Side-chain replacements in an antibody Fv modelled against a ComFB family protein

The target was a late competence development ComFB family protein from Acidithiobacillus sp.

Target sequence: MGRPINLFESLVEDVLRQFTDDEEEFCDAMAMALNGIQPHYYCRPETISMMNAAEAEMEDCRFQAEESAKKALTYVRHYPKPQKL

Starting heavy (VH) and light (VL) chains, each numbered sequentially: VH: DVQLQESGPSLVKPSQTLSLTCSVTGDSVTSDAWSWIRKFPGNRLEYMGYVLPSGFYYYNPSLKSRISITRDTSKNQYYLDLNSVTTEDTATYYCANEKNGYWGQGTLVTVSA VL: DIVLTQSPATLSVTPGNSVSLSCRASQSVDDWLHWYQQKSHESPRLLIKFASTLESGIPSRFSGSGSGTDFTLSINSVETEDFGMYFCQQVLSSNNTFGGGTKLEIK

Folding the sequences together gives this model.
């Protein structure tokens, strides 16, 4: 039995990878986007296939991921965080 | 470099299924988002849909009941199936790589009796 | 759907002069707007992404500006290879949409 996986981790990653190859930008936007979404945990890998078949639920999750990811990427591109820690 | 090439029939009869193949080189079909776009006579472009690396997909609501976009990793290809076509589906069909904005050369598909 | 309205529909220019092409969105798309060029019998070519970022390999005479609802593609000192169709595309919504295009032609 593995640990639960947040569905939004793969969805947000897929959206962000469409629009950035910069790993620092990706990491910052990923964190911001995930912090802005209610997590959706599941334990079984086949759940994604089942959600695709349940179109309305899949569409809602994809919309949330895209909206949060693009909002985060917009912010990160215009207000980058300091590099020093 | 990523290169895309469309292939499939140039003529399809009404009510049939339009099936197109995009052959991809320079990248894996499972590592990027891959889309289909069509250009109607009169230069109107319509975004048809895409598939994400995770296997999630998006379809344009106007096509949602008729469209399917699928992948074959062993051939490094992805596909468009558009069911129940009419003459209004006559267009040049392009496959595209969202990440880089690259498009295939396009293939004209005519739907006529 | 987010409607993109491009103007003018056709723009005639003498090579060497500069031009601006307009794209107006029916609602804000922030800077999630791309510009493409399509010449006859060719595939679209990405010129500008995110309203103002010049794509690699595109001549610096191309530039983009604007955000929200009003966007401009500018071409300084138009060259003969620049003639063709220009499209804007919004990628903010999953239902991506394109403008109707502007034809750039020789005067």
């Amino acid at each position: 039995m593995g640990r639960p996986i947040n569905l939004f981790e793969s969805l947000v990653e897929d959206v962000l990878r469409q629009f950035t190859d910069d790993e620092e930008e990706f990491c910052d936007a990923m964190a911001m986007a995930l912090n802005g979404i209610q997590p959706h945990y599941y334990c079984r890998p086949e759940t994604i296939s089942m959600m695709n078949a349940a179109e309305a639920e899949m569409e809602d999750c994809r919309f949330q991921a895209e909206e949060s990811a693009k909002k985060a990427l917009t912010y990160v591109r215009h207000y980058p965080k300091p590099q020093k820690l | 470099d990523v290169q895309l090439q469309e292939s499939g029939p140039s003529l399809v009869k009404p009510s049939q299924t339009l099936s197109l193949t995009c052959s991809v080189t320079g990248d894996s079909v499972t590592s990027d988002a891959w889309s289909w776009i069509r250009k109607f006579p009169g230069n109107r472009l319509e975004y048809m849909g895409y598939v994400l690396p995770s296997g999630f997909y998006y379809y344009n609501p106007s096509l949602k009941s008729r469209i399917s976009i699928t992948r074959d990793t062993s051939k490094n290809q992805y596909y468009l199936d558009l069911n129940s076509v009419t003459t209004e589906d006559t267009a040049t069909y392009y496959c595209a790589n969202e990440k880089n904005g690259y498009w295939g050369q396009g293939t004209l598909v005519t739907v006529s009796a | 759907d987010i409607v993109l309205t491009q103007s003018p529909a056709t723009l005639s220019v003498t090579p060497g002069n500069s031009v601006s092409l307009s794209c107006r969105a029916s609602q804000s798309v922030d800077d999630w707007l791309h510009w493409y060029q399509q010449k006859s019998h060719e595939s679209p070519r990405l010129l500008i992404k995110f309203a103002s970022t010049l794509e690699s390999g595109i001549p610096s005479r191309f530039s983009g500006s604007g955000s929200g609802t009003d966007f401009t593609l500018s071409i300084n000192s138009v060259e003969t290879e620049d003639f063709g169709m220009y499209f804007c595309q919004q990628v903010l919504s999953s239902n991506n949409t394109f403008g109707g295009g502007t034809k750039l032609e020789i005067k």

Every structure and binding effect described here was predicted by computation, and none was measured.

The first step replaced F with L at heavy position 56, in CDR-H2, where the ring had rested against target L7, L11, I48 and M58. Introducing it gave a large predicted decline in binding, and the starting design remained the baseline. The variant could not be placed reliably on the target. Leucine is also hydrophobic, but was probably too small to span this patch.

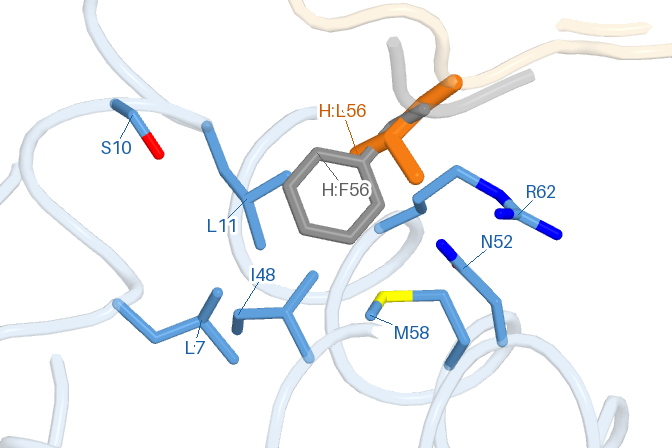
Heavy F to L at position 56 near target L7, L11, I48 and M58, with the old side chain gray, the new one orange and target residues blue. In every panel, a dashed line is a polar contact in that particular model; some don't hold up in repeat predictions, and the text doesn't count them.

The second step made three light replacements: D to T at position 31, W to L at 32 and S to N at 94. D31 had formed a salt bridge with target R77, while W32 had lain against target F19, K70 and L73 and hydrogen-bonded to T74. S94 had hydrogen-bonded to target R62 and E66. The variant was expected to finish far behind the baseline if tested. No dependable complex emerged. Losing the broad indole was a plausible cause, though not an isolated one.

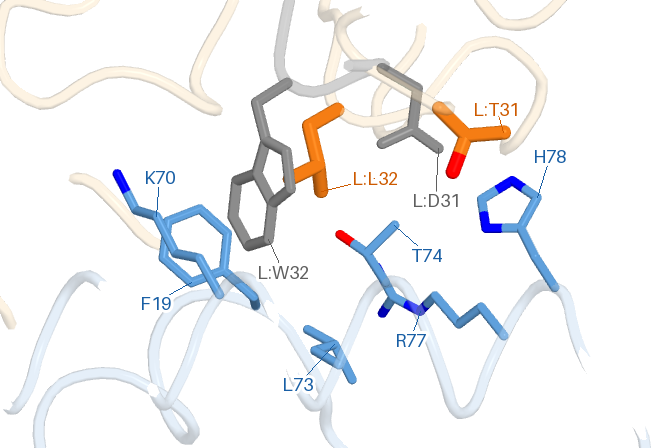
Light W to L at position 32 and D to T at 31, near target F19, K70, T74 and R77.

The third step combined F to L at heavy position 56, on the hydrophobic patch, with S to L at light position 94, the partner of target R62 and E66. With the binder so modified, predicted affinity fell steeply. The binding arrangement was again uncertain. The heavy replacement had done similar harm alone, so little could be learned about the light one.

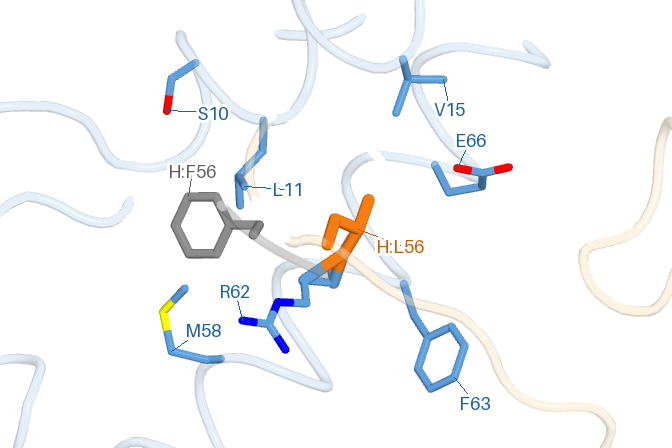
Heavy F to L at position 56, near target L11, M58 and R62.

The fourth step changed P to L at heavy position 53, which had touched target D14, and F to Y at light position 50, which had sat against target F19 and R77. The pair brought a large drop in computed binding. No trustworthy placement was found. Proline may have held CDR-H2 in shape, or the added hydroxyl may have fitted poorly.

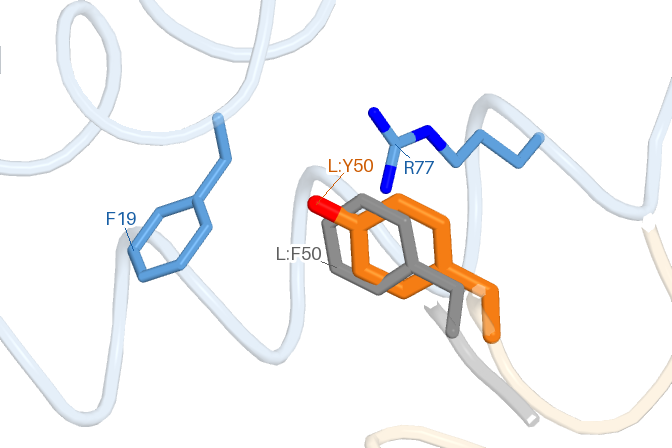
Light F to Y at position 50, beside target F19 and R77.

The fifth step changed G to L at heavy position 55, L to P at light 92 and S to A at light 93. The glycine backbone had hydrogen-bonded to target N52. Light L92 had met target K70 through packing and a backbone hydrogen bond, and light S93 had grazed it. The variant was predicted to trail the baseline. Heavy L55 made no lasting contact, light P92 leaned on target F19, and light A93 brushed target E66. Light V91 also lost its backbone bond to target K70, and heavy K64 its salt bridge to target E59. Proline may have distorted the stretch of CDR-L3 that held the lysine.

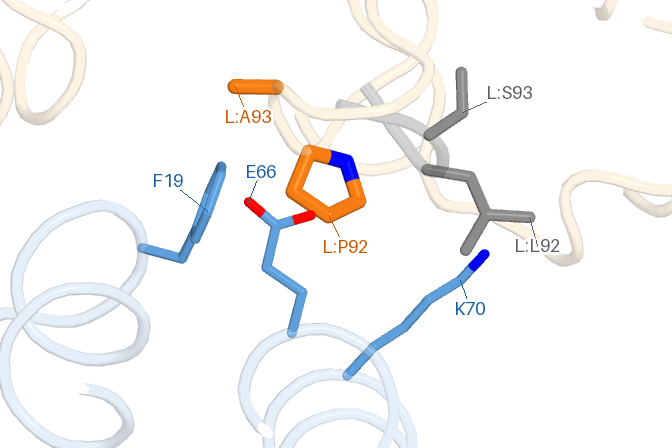
Light L to P at position 92 and S to A at 93 near target F19, E66 and K70, with the old binder laid onto the new pose.

The sixth step changed only G to T at heavy position 55, whose backbone had bonded to target N52. Modelled affinity held about steady, and the glycine was kept. Threonine made no persistent contact. Heavy P53 and Y58 lost their packing, but heavy L52, F56 and K99 gained contacts with target Q18, R62 and R17, respectively. These shifts may have offset one another.

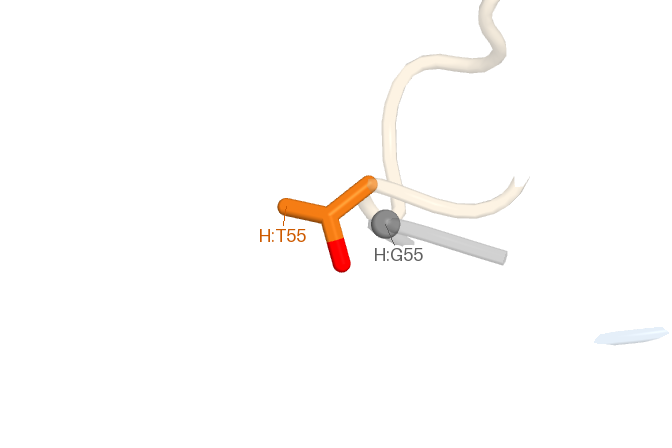
Heavy G to T at position 55, with no target residue close enough to be drawn.

The seventh step replaced Y with L at heavy position 57 and S with H at light 94. The tyrosine had rested on target N52 and hydrogen-bonded to its backbone, and the serine had bonded to target R62 and E66. Introducing both lowered predicted binding. Heavy L57 made a backbone bond to target R62, and light H94 lay against target F63. These contacts apparently did not repay the lost hydroxyl bonds.

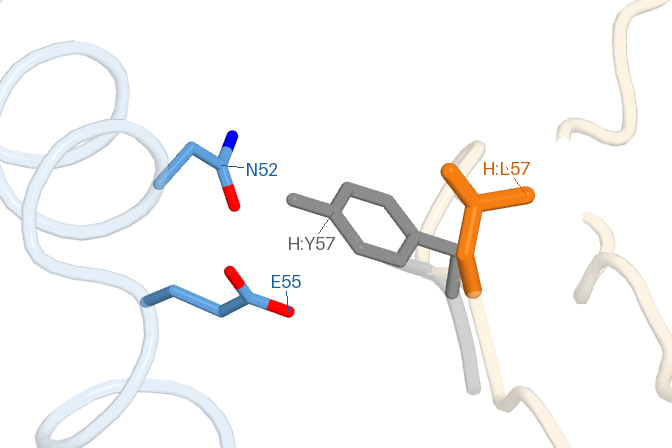
Heavy Y to L at position 57, near target N52 and E55.

The eighth step made three light replacements: F to Y at position 50, V to W at 91 and S to L at 93. F50 had contacted target F19 and R77. V91 had touched target F19 and bonded through its backbone to K70, which S93 only skimmed. This design was expected to fall well short of the baseline. Its position on the target was unresolved. All three side chains grew, so crowding around target F19 and K70 was a possible cause.

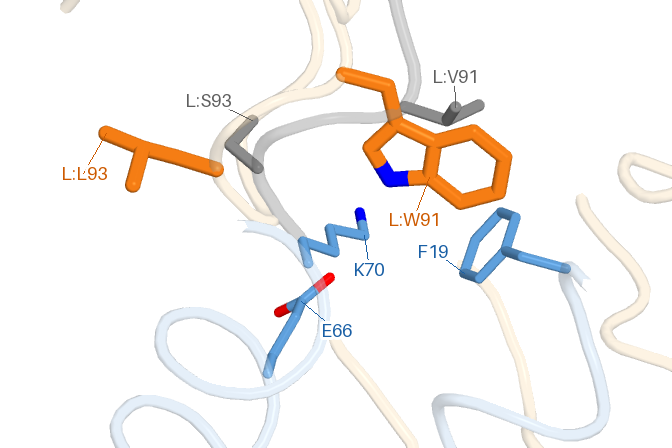
Light V to W at position 91 and S to L at 93, near target F19, E66 and K70.

The ninth step changed Y to L at heavy position 50, which had hydrogen-bonded to target E66, and F to I at heavy 56, on the hydrophobic patch. The modified binder's computed affinity fell. Heavy L50 only brushed target Q18, and heavy I56 met target M58 and R62 but no longer L7, L11 or I48. Both the missing bond and the poorer coverage probably mattered.

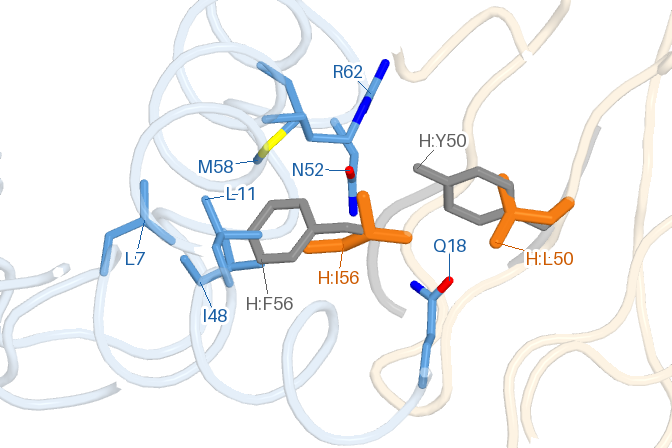
Heavy F to I at position 56 and Y to L at 50, near target L7, L11, Q18, M58 and R62.

The tenth step replaced K with H at heavy position 99, in CDR-H3, where lysine had formed a salt bridge with target D21. The result was a large predicted loss of binding. No reliable complex was obtained. Histidine, shorter and mostly uncharged, probably lacked the reach or charge suited to this polar edge.

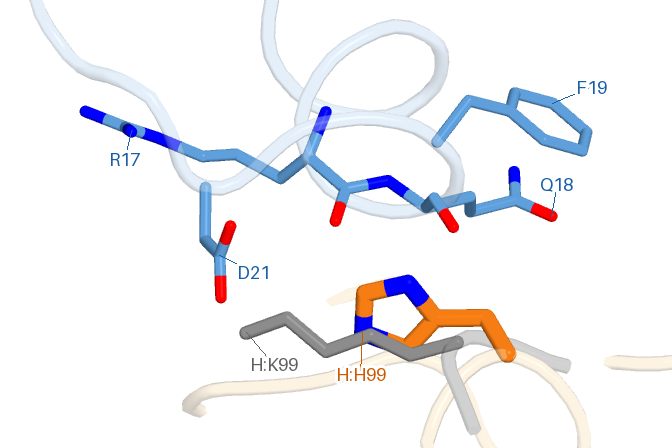
Heavy K to H at position 99, near target R17, Q18, F19 and D21.

The eleventh step changed Y to F at heavy position 58, whose ring had lain against target R62. The variant was expected to come out ahead of the baseline, and it became the new one. Phenylalanine kept that contact, and heavy K99 gained packing against target Q18. The hydroxyl had made no bond to the target, so removing it may have eased burial of the ring, although the contacts did not clearly explain the gain.

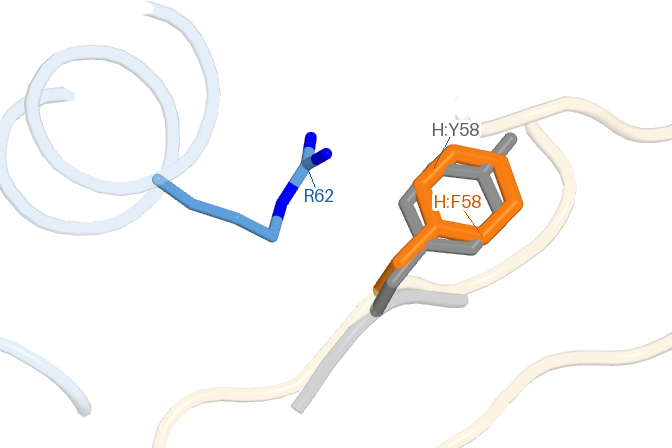
Heavy Y to F at position 58, beside target R62.

The twelfth step changed Y to V at heavy position 50, the partner of target E66, and G to D at heavy 55, whose backbone had bonded to target N52. With these replacements, predicted affinity dropped sharply. Heavy D55 kept the backbone bond, but heavy V50 had no stable contact and heavy Y57 came away from target M58. Valine was probably too short and nonpolar for its site, though the new charge may also have contributed.

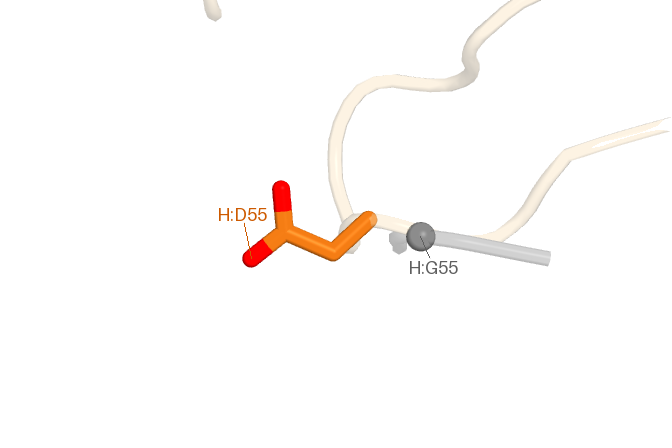
Heavy G to D at position 55, with no target residue near enough to appear.

The thirteenth step applied F to L at heavy position 56 to the updated baseline, where the ring still covered target L7, L11, I48 and M58. It produced a large decline in modelled binding. Leucine retained only target L11 and M58, and heavy G55 and Y57 both lost hold of target N52. The ring therefore seemed to position its neighbours as well as fill the patch.

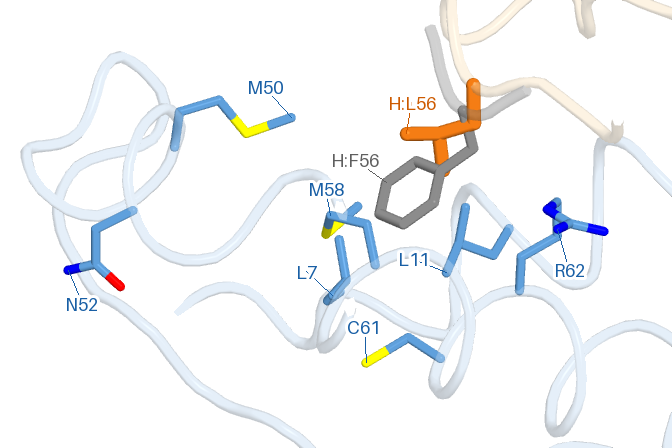
Heavy F to L at position 56, near target L7, L11, N52 and M58.

The fourteenth step replaced Y with D at heavy position 50 and D with F at light 31. The old residues had made a hydrogen bond to target E66 and a salt bridge to target R77, respectively. The variant was predicted to outperform the baseline, and both replacements were carried forward. Heavy D50 formed a salt bridge with target R62. Light F31 spread across target T74, R77 and H78, and light D30 gained contacts with target T74 and H78. Together these presumably outweighed the loss of hydrogen bonds to target N52 and of heavy F56 packing against target I48.

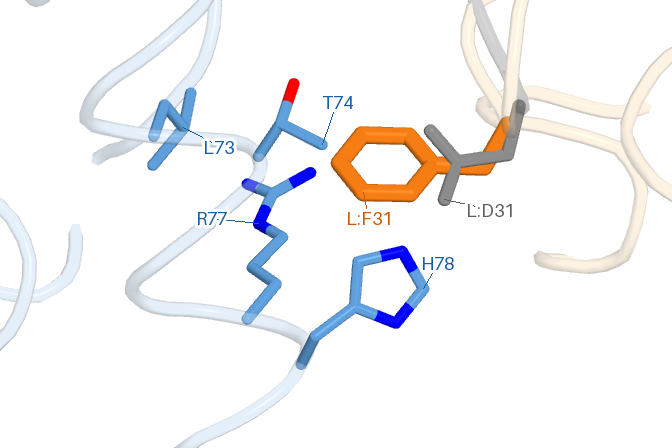
Light D to F at position 31, near target T74, R77 and H78.

The fifteenth step changed D back to Y at heavy position 50, S to V at heavy 54 and E to Q at light 55. The aspartate had paired with target R62, the serine had hydrogen-bonded to target D14, and the glutamate had made no regular contact. Computed affinity rose, and this design became the baseline. Heavy Y50 bonded to target R62 and E66. Heavy V54 kept the backbone bond to target D14 and added packing against L11 and I48, while heavy G55 regained target N52 and heavy F56 regained target I48. Light Q55 stayed clear of the target. Fuller hydrophobic coverage was a likely contributor, but no replacement was tried alone.

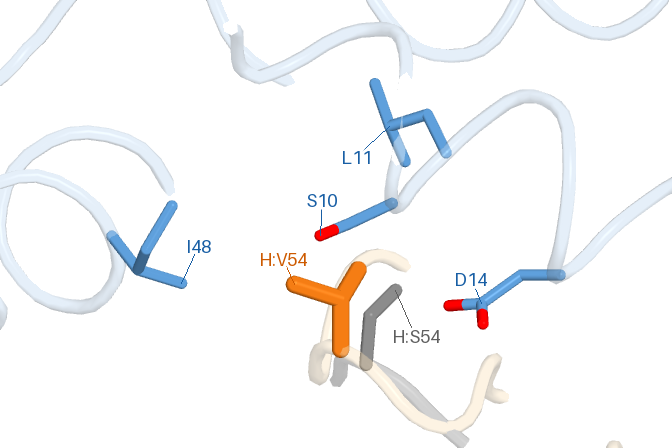
Heavy S to V at position 54, near target S10, L11, D14 and I48.

The sixteenth step changed L to D at heavy position 52, which had touched target D14, and both F at light 31 and W at light 32 to N. The two rings had covered target F19, K70, L73, T74, R77 and H78. Introducing the set caused a large predicted decline in binding. The model gave no dependable arrangement. Asparagines probably could not cover that surface, and the new aspartate may have repelled target D14.

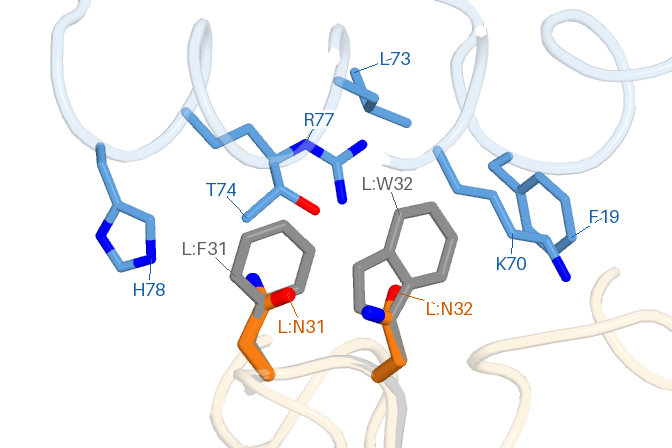
Light F to N at position 31 and W to N at 32 near target F19, K70, T74, R77 and H78, with the variant laid onto the earlier design's pose.

The seventeenth step made three heavy replacements: V to A at position 54, G to L at 55 and F to Y at 56. V54 and F56 had shared the patch around target L11 and I48, and G55 had bonded to target N52. The variant was expected to land far behind the baseline. Heavy A54 and L55 only grazed target D14 and N52, respectively. Heavy Y56 kept part of the patch but lost target I48, M51 and N52, and heavy Y50 let go of target R62. A smaller side chain and an added hydroxyl may both have loosened the hydrophobic fit.

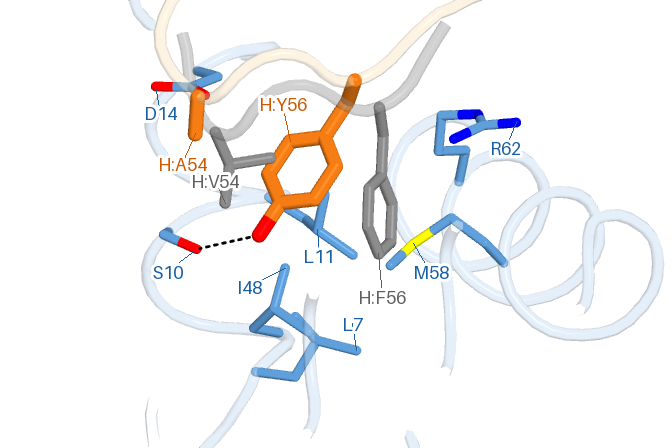
Heavy F to Y at position 56 and V to A at 54, near target L7, L11, D14, I48 and M58.

The eighteenth step changed K to H at heavy position 99, W to Y at light 32 and L to Y at light 92. The lysine had rested against target Q18, the tryptophan against target F19, K70, L73 and T74, and the leucine backbone had bonded to target K70. So modified, the binder lost much of its predicted affinity. It could not be positioned with any certainty. The histidine had been damaging alone, so the effect of the tyrosines remained unclear.

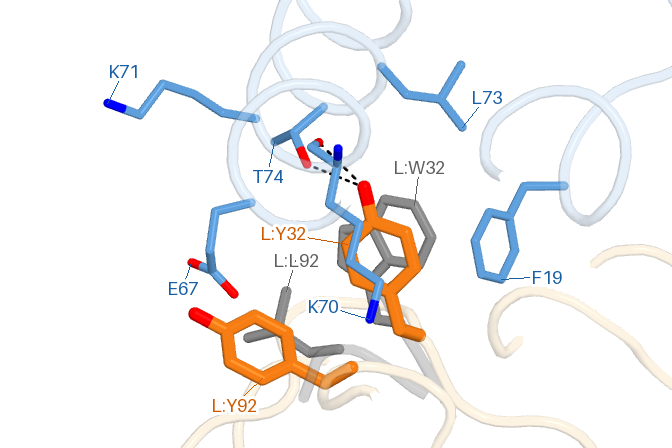
Light W to Y at position 32 and L to Y at 92, near target F19, K70, L73 and T74.

The best design came from the fifteenth step. It carried S to V at heavy position 54, Y to F at heavy 58, D to F at light 31 and E to Q at light 55. Its interface was modelled with confidence, and it was predicted to bind far better than the starting design.

Final sequences: VH: DVQLQESGPSLVKPSQTLSLTCSVTGDSVTSDAWSWIRKFPGNRLEYMGYVLPVGFYFYNPSLKSRISITRDTSKNQYYLDLNSVTTEDTATYYCANEKNGYWGQGTLVTVSA VL: DIVLTQSPATLSVTPGNSVSLSCRASQSVDFWLHWYQQKSHESPRLLIKFASTLQSGIPSRFSGSGSGTDFTLSINSVETEDFGMYFCQQVLSSNNTFGGGTKLEIK

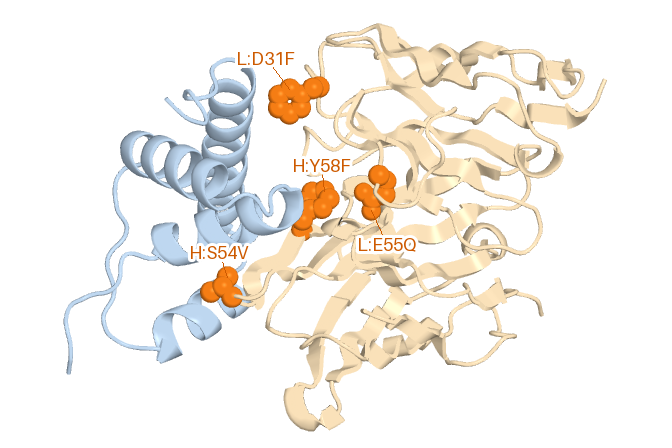
The whole final complex, with the target pale blue, the binder pale orange and side chains that differ from the start as orange spheres.

The predictions favored close coverage of two target surfaces. On the patch around target L7, L11, I48 and M58, they favored phenylalanine at heavy 56, with valine beside it at heavy 54. On the surface from target F19 to K70, T74, R77 and H78, the best design used aromatic rings at light 31, 32 and 50, although none was varied alone.

Around target R62 and E66, the predictions favored phenylalanine over tyrosine at heavy 58, a polar partner at heavy 50 (tyrosine, or aspartate in one improved design) and serine at light 94. They also favored lysine at heavy 99 near target Q18, tyrosine at heavy 57 near target N52, and backbone bonds from light 91 and 92 to target K70. Heavy 55 tolerated threonine as well as glycine.

The clearest replacements to avoid were leucine at heavy 56 and histidine at heavy 99, each predicted to be very harmful alone. Aliphatic residues at heavy 50, smaller residues at light 32 and proline or bulkier side chains in CDR-L3 were also disfavored, but only in combinations.